Q: The target is the molybdopterin synthase catalytic subunit from Haemophilus ducreyi.

Target sequence: MQQSVIEVQQAPFDQHAIYQWLSEPHSVGATTIFVGKVREMNLGDNVSGLYLEHYPAMTKKALQEIVNQARQRWELQRIAVIHRIGQLHTGDEIVLVGVSSAHRGDAYLANEFIMDYLKTKAPFWKRETTAEGERWIESRESDEQQLEKWR

Starting minibinder: SEEEEREAAMVDLRRAKAEAQELLDDLENGRGVGNVAKIRTKLKHFFMFLKMYDLDIDDRKELKDLAYSALNKYKEIFGLSDGDVADLQ

Here is the predicted structure of the unmutated complex.
């Protein structure tokens, strides 16, 4: 049975439990997991914090649409999209995207697809804390251009 | 349930309308004009909201009017063309 889990949460997520769930069906031949983290260096500056806000219903709907599009393109077993919100610090995990499928090609492509769309289409407000102060982050033109490979 | 999803969307809508009104007021009074990334991000989210929801037309109309008013004021302040803001819609 094809299942998806989409969560937006303040709490950290349990990567091991998510992996076990993604890989549980015997039809699964490949599982991919991507985890995004708050890096110490971003855009040439030291980053100590990342604050994320969102409209909860709109965010969930946007993430569900991305997952739906991935399932239209590839035959996938389980999908997990877990995104954190609120105040995060350097080294904290931000997002997990997990995909399992019968064959590794589908798992890799779908994971990359979901992450590429998440970076541009998930409606988060992002504010970084650096040594120079706080700055608002919007999606970059390069992030939007990455979507061209999926046309 | 559908009712729960609709109620959650209405909470988002009320917040979005308040934030769109606040953005418009700020722009009309010259407040926050140095924070272009914040202005652009808020506008993107208002227009994403309008595309994604099948809400009652009256509920959508108020956010739509506010979002376009704020977009037009942003264009005026910075001397922008329609092309310069196409990515926001």
């Amino acid at each position: 049975m094809q299942q998806s889990v989409i969560e937006v949460q303040q709490a950290p997520f349990d990567q091991h439990a998510i992996y076990q769930w993604l890989s549980e069906p015997h039809s699964v031949g490949a599982t991919t997991i991507f985890v995004g983290k708050v890096r110490e260096m971003n855009l040439g500056d030291n980053v100590s914090g990342l604050y994320l806000e969102h409209y909860p219903a709109m965010t969930k709907k946007a993430l569900q649409e991305i997952v739906n599009q991935a399932r239209q393109r590839w035959e996938l077993q389980r999908i997990a999209v877990i995104h954190r919100i609120g105040q995060l610090h350097t080294g904290d995990e931000i997002v997990l995207v997990g995909v399992s499928s019968a064959h590794r090609g589908d798992a890799y492509l779908a994971n990359e697809f979901i992450m590429d769309y998440l970076k541009t289409k998930a409606p988060f407000w992002k504010r970084e804390t650096t040594a120079e102060g706080e700055r608002w982050i919007e999606s970059r033109e390069s992030d939007e251009q990455q979507l061209e490979k999926w046309r | 349930s559908e009712e729960e999803e609709r109620e959650a969307a209405m909470v988002d809508l009320r917040r979005a309308k308040a934030e769109a009104q606040e953005l418009l007021d700020d722009l009309e009074n010259g407040r926050g004009v140095g924070n272009v990334a914040k202005i652009r991000t808020k506008l993107k989210h208002f227009f994403m909201f309008l595309k994604m929801y099948d809400l009652d037309i009256d509920d959508r109309k108020e956010l739509k009017d506010l979002a376009y008013s704020a977009l037009n004021k942003y264009k005026e302040i910075f001397g922008l063309s329609d092309g310069d803001v196409a990515d926001l819609q």

A: Every structure and binding effect here is a computed prediction, not a measurement.

Q: Should a binder with glutamine in place of Phe46 and tyrosine in place of Lys61 bind worse than the parent sequence?

A: Yes, it is predicted to bind worse, so the parent stays. Binder Phe46 grazes target Tyr55 and glutamine does not, while binder position 61 makes no lasting contact either way. The phenylalanine may support the binder's own fold, but the two changes cannot be separated.

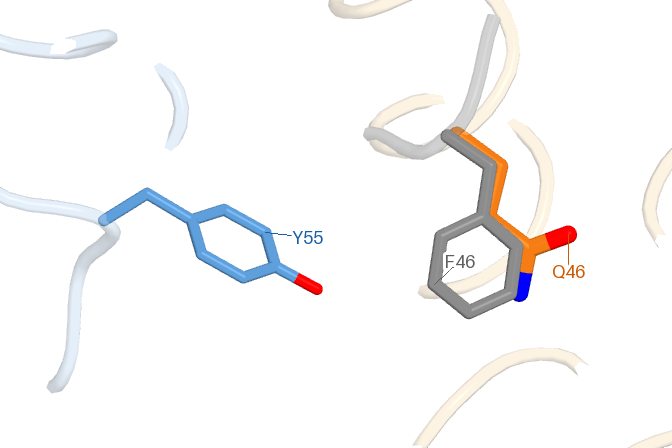
Glutamine in place of Phe46 near target Tyr55, with the old side chain gray, the new one orange and the target blue. Only one of the repeated predictions is pictured each time, with dashes for its possible hydrogen bonds; the text counts only contacts that most of the models share.

Q: Suppose the binder has lysine in place of both Glu28 and Met52. What happens?

A: Predicted binding weakens, and both changes are dropped. Binder Met52 rests against target Met58, Lys61 and Ala62. Lysine gains a salt bridge to target Glu65 but leaves Met58, possibly a poor trade. Binder position 28 stays off the interface.

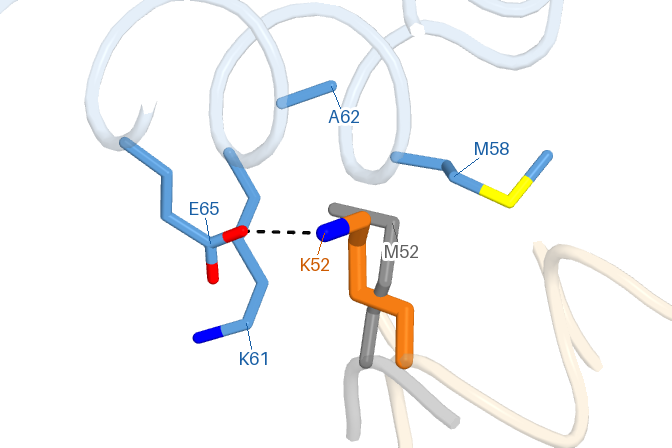
Lysine in place of Met52, with target Met58, Lys61, Ala62 and Glu65.

Q: Does a mutant with glutamate in place of His45 and phenylalanine in place of Tyr53 bind better or worse?

A: Neither; it is predicted to match the parent, which stays. Glutamate loses histidine's hydrogen bond to target Trp125 but still packs there. Phenylalanine, lacking a hydroxyl, gives up hydrogen bonds to the backbone of target Ala57 and Met58 while lying against both.

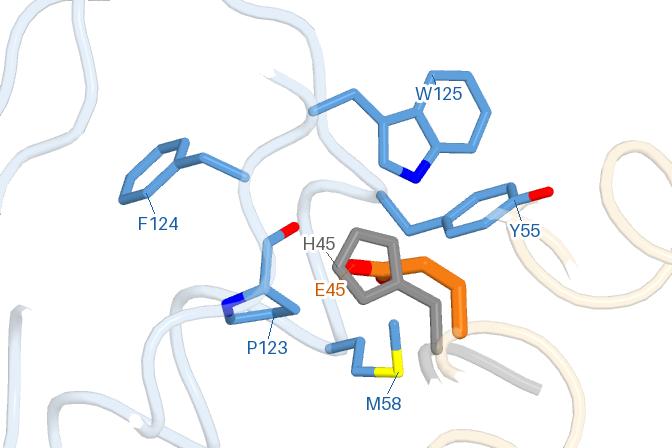
Glutamate in place of His45, with target Tyr55, Met58, Pro123, Phe124 and Trp125.

Q: Which way does binding move with tyrosine in place of His45 and leucine in place of Tyr53?

A: The prediction stays flat, so neither is kept. The new tyrosine hydrogen-bonds to the backbone of target Phe124 instead of to Trp125. Leucine only brushes target Ala57, Met58 and Lys61.

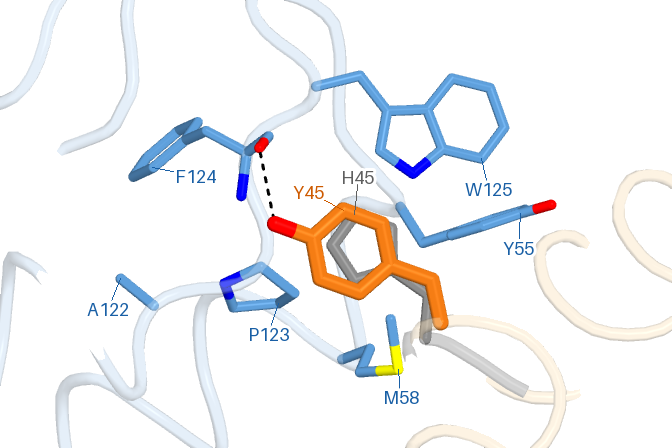
Tyrosine in place of His45, with target Pro123, Phe124 and Trp125.

Q: True or false: leucine in place of Thr41 alters binding very little.

A: True, as modelled, and threonine stays. Leucine extends this position's reach from target Trp125 to Trp136 and Glu138, but the added contact brings no evident benefit.

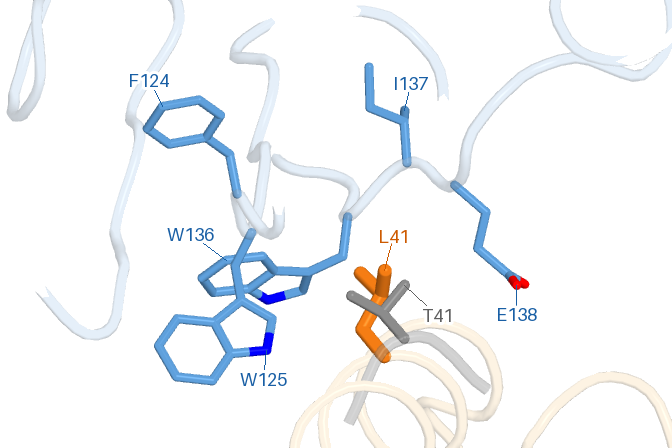
Leucine in place of Thr41, with target Trp125, Trp136 and Glu138.

Q: Does binding get worse or better with leucine in place of Asp12 and tyrosine in place of Ala37?

A: Far worse, by prediction, so both are discarded. Binder Asp12 hydrogen-bonds to the backbone of target Ala57 and Met58 at the start of a helix, a natural site for a carboxylate. Leucine cannot do that, and tyrosine may crowd target Trp136, where alanine fits. The mutant cannot be placed reliably on the target, so both explanations are tentative.

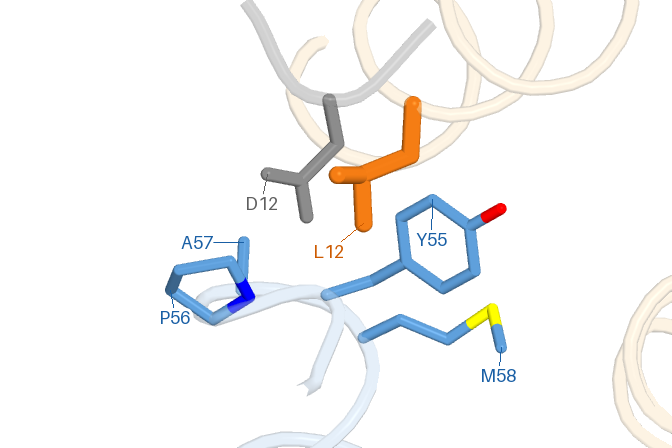
Leucine in place of Asp12, with target Tyr55, Pro56, Ala57 and Met58.

Q: Should methionine in place of Arg15, with serine in place of Lys38, weaken binding?

A: No, it is expected to be about the same, and the parent stays. Methionine keeps contact with target Tyr55 but loses arginine's salt bridge to target Glu53 and hydrogen bond to the His54 backbone, suggesting these are dispensable. Serine, like lysine, touches target Trp136.

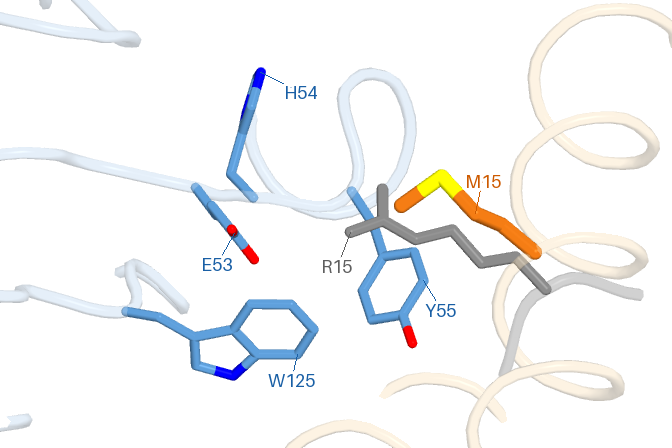
Methionine in place of Arg15, with target Glu53, His54, Tyr55 and Trp125.

Q: Suppose tyrosine goes in place of Ala8 and isoleucine in place of Tyr53. What follows?

A: Computed binding weakens slightly, so neither carries forward. Binder position 8 only skims target Ala57 either way. Isoleucine still meets target Met58 but loses the backbone hydrogen bonds and the contact with target Lys61, perhaps because it is shorter than the ring.

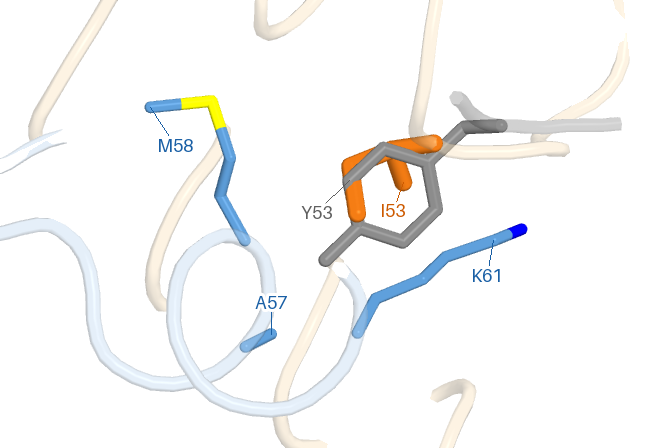
Isoleucine in place of Tyr53, with target Ala57, Met58 and Lys61.

Q: Is a mutant with leucine in place of Thr41 and tyrosine in place of Met52 better or worse?

A: Neither; predicted binding is similar, and the parent remains. Leucine shifts from target Trp125 to Trp136 and Glu138. Tyrosine keeps target Lys61 and Ala62 but leaves Met58, so losing that contact need not be costly.

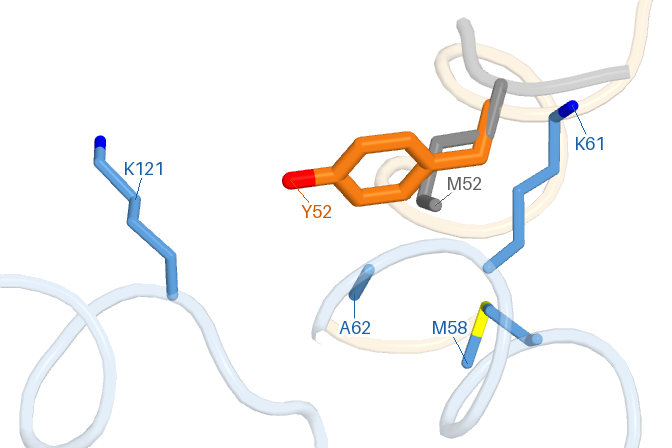
Tyrosine in place of Met52, with target Met58, Lys61, Ala62 and Lys121.

Q: Which direction does binding take with tyrosine in place of Met48?

A: Slightly downward in the prediction, so methionine stays. It lies against target Lys121 and Pro123, whereas tyrosine touches target Met58, Ala62 and Pro123 and hydrogen-bonds to the Lys121 backbone. Binder Met52 loses target Met58, so the ring may be crowding its neighbors.

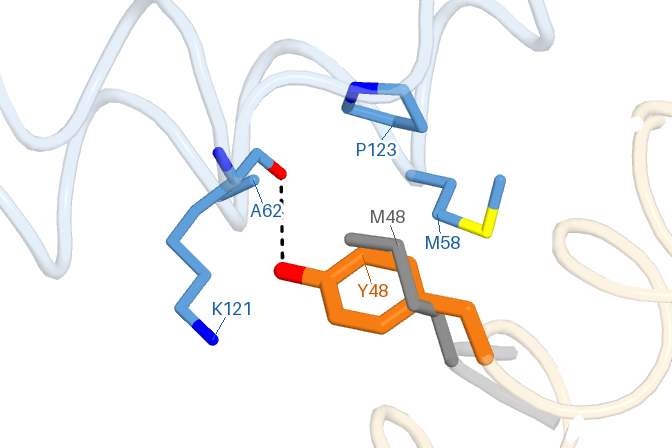
Tyrosine in place of Met48, with target Met58, Ala62, Lys121 and Pro123.

Q: True or false: arginine in place of Lys42, with glutamine in place of Phe46, makes little difference.

A: False; modelled binding deteriorates, and both are dropped. Their light contacts with target Trp125 and Tyr55, respectively, disappear. Both mutants with this glutamine fare worse, which casts suspicion on it without isolating it.

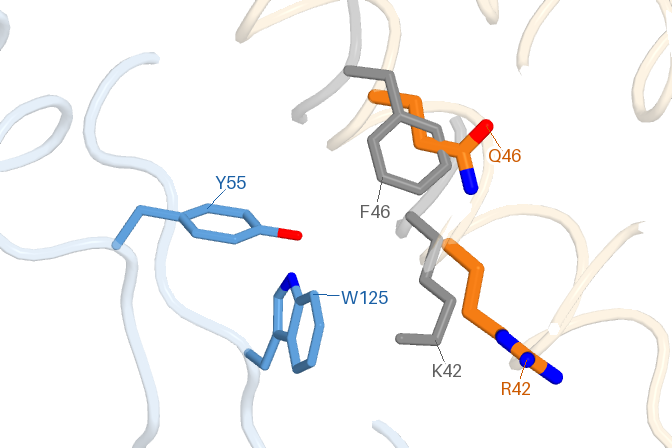
Arginine in place of Lys42 and glutamine in place of Phe46, with target Tyr55 and Trp125.

Q: Is binding worse or better with methionine in place of Ala16 and phenylalanine in place of Lys42?

A: Better, by prediction, and this becomes the parent sequence. Methionine keeps alanine's contact with target Tyr55 and also reaches Met58. Phenylalanine settles against target Trp125, which lysine hardly reaches. Covering more nonpolar surface plausibly helps, though either change could be responsible.

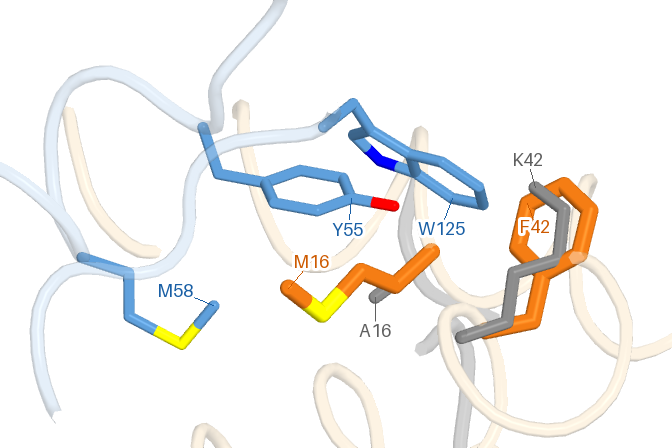
Methionine in place of Ala16 and phenylalanine in place of Lys42, with target Tyr55, Met58 and Trp125.

Q: Should a mutant with aspartate in place of Met48 bind worse than this new parent?

A: No, the prediction is about the same, and methionine stays. In this parent it touches target Met58 and Pro123, while aspartate merely grazes Met58. That packing seems to contribute little.

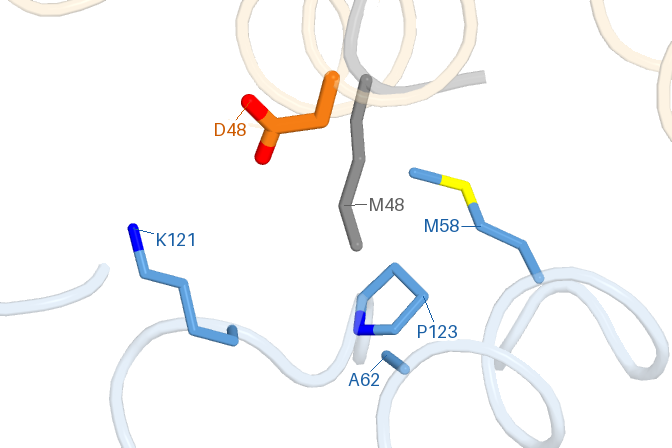
Aspartate in place of Met48, with target Met58, Ala62, Lys121 and Pro123.

Q: Suppose the binder has lysine in place of Phe78. What happens to binding?

A: It is predicted to improve, and the change joins the parent sequence. Neither side chain, on the binder's third helix, makes lasting contact with the target, so the contacts do not explain the gain.

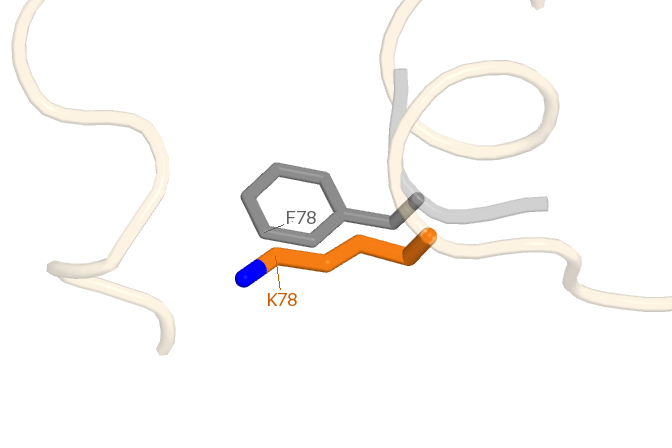
Lysine in place of Phe78, with no target residue close enough to show.

Q: Does a mutant with phenylalanine in place of Arg15 and tryptophan in place of Met48 bind better or worse?

A: Far worse, as modelled, so neither is kept. Phenylalanine loses the polar links to target Glu53 and His54. Tryptophan leaves target Met58 and spreads over Ala62 and Lys121 through Pro123, while binder Arg40 and Lys44 lose their salt bridges to target Glu138. Since each position tolerates a nonaromatic replacement, ring bulk may be disturbing the fit.

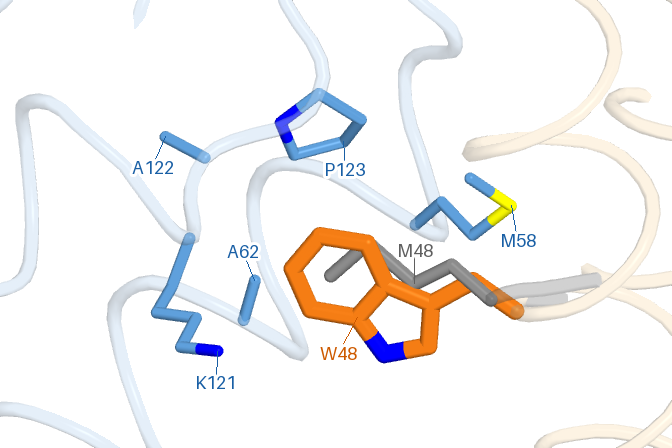
Tryptophan in place of Met48, with target Met58, Ala62, Lys121, Ala122 and Pro123.

Q: Which way does binding move with phenylalanine in place of Tyr53 and glutamate in place of Tyr68?

A: Upward in the prediction, and both enter the parent sequence. Phenylalanine trades a hydrogen bond to the target Ala57 backbone for packing against Ala57 and Met58, and keeps target Lys61. Binder position 68 is off the interface. The packing may help, but the same phenylalanine brings no gain in the earlier pairing, so credit is uncertain.

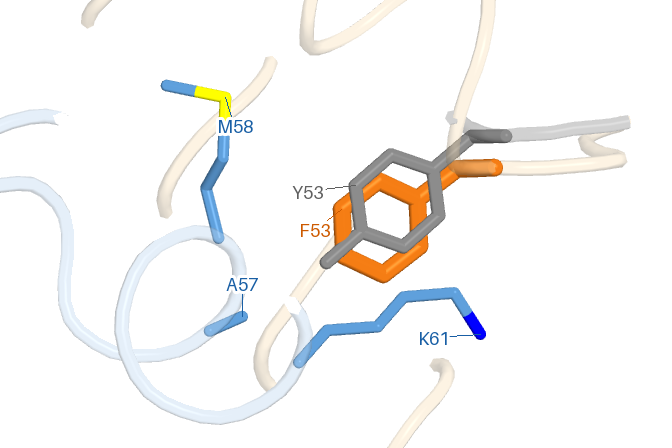
Phenylalanine in place of Tyr53, with target Ala57, Met58 and Lys61.

Q: True or false: glutamine in place of Phe42 has little effect.

A: True, by prediction, and phenylalanine stays. Glutamine also lies against target Trp125, so a ring seems unnecessary here. This hints that binder Met16 matters more in their earlier joint gain.

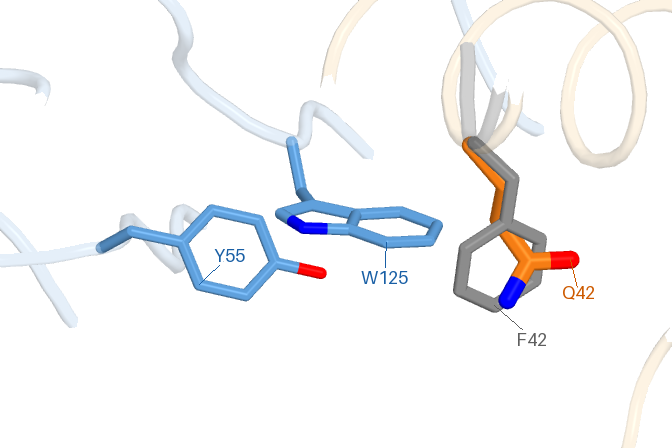
Glutamine in place of Phe42, with target Tyr55 and Trp125.

Q: Does binding get worse or better with leucine in place of Lys38 and valine in place of Met52?

A: Neither is expected, and the parent stays. Leucine keeps target Trp136 but loses Trp125. The shorter valine keeps target Lys61 but loses Met58 and Ala62. Binder Met48 picks up that alanine, perhaps compensating.

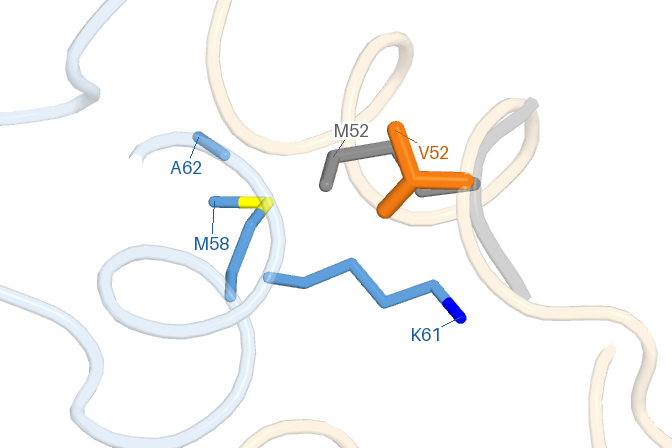
Valine in place of Met52, with target Met58, Lys61 and Ala62.

Q: Which design is best overall?

A: The one carrying Met16, Phe42, Phe53, Glu68 and Lys78. It is predicted to bind far better than the start, with a confidently modelled interface.

Final sequence: SEEEEREAAMVDLRRMKAEAQELLDDLENGRGVGNVAKIRTFLKHFFMFLKMFDLDIDDRKELKDLAESALNKYKEIKGLSDGDVADLQ

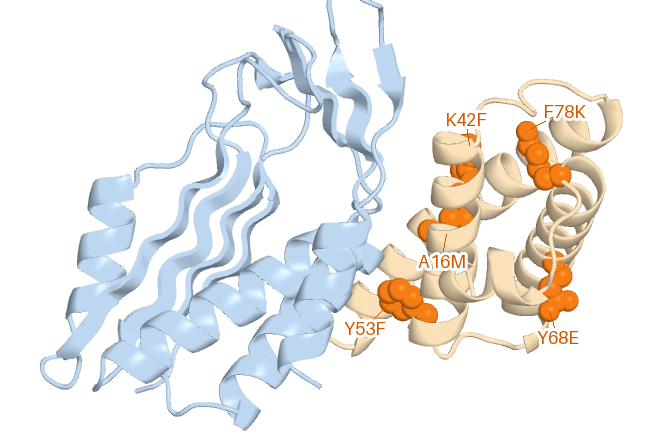
The final complex, with the target pale blue, the binder pale orange and the changed side chains as orange spheres.

Q: What does this target want from a binder?

A: The predictions favor covering target Tyr55, Met58 and Trp125, with polar anchors around them. On the binder, that means a long nonpolar side chain at 16, phenylalanine at 53, and residues at 41, 42 and 45 that pack near the tryptophan, with latitude in their identity. The likely anchors are binder Asp12, at the start of the target helix, and the positive binder Arg40 and Lys44, facing target Glu138. Away from the interface, charged residues at binder positions 78 and possibly 68 are favored over aromatics.

The predictions disfavor large rings at binder position 48, especially alongside one at 15. On paired evidence only, they also argue against replacing binder Asp12 while enlarging Ala37, and against glutamine at 46, lysine at 52 and, mildly, isoleucine at 53.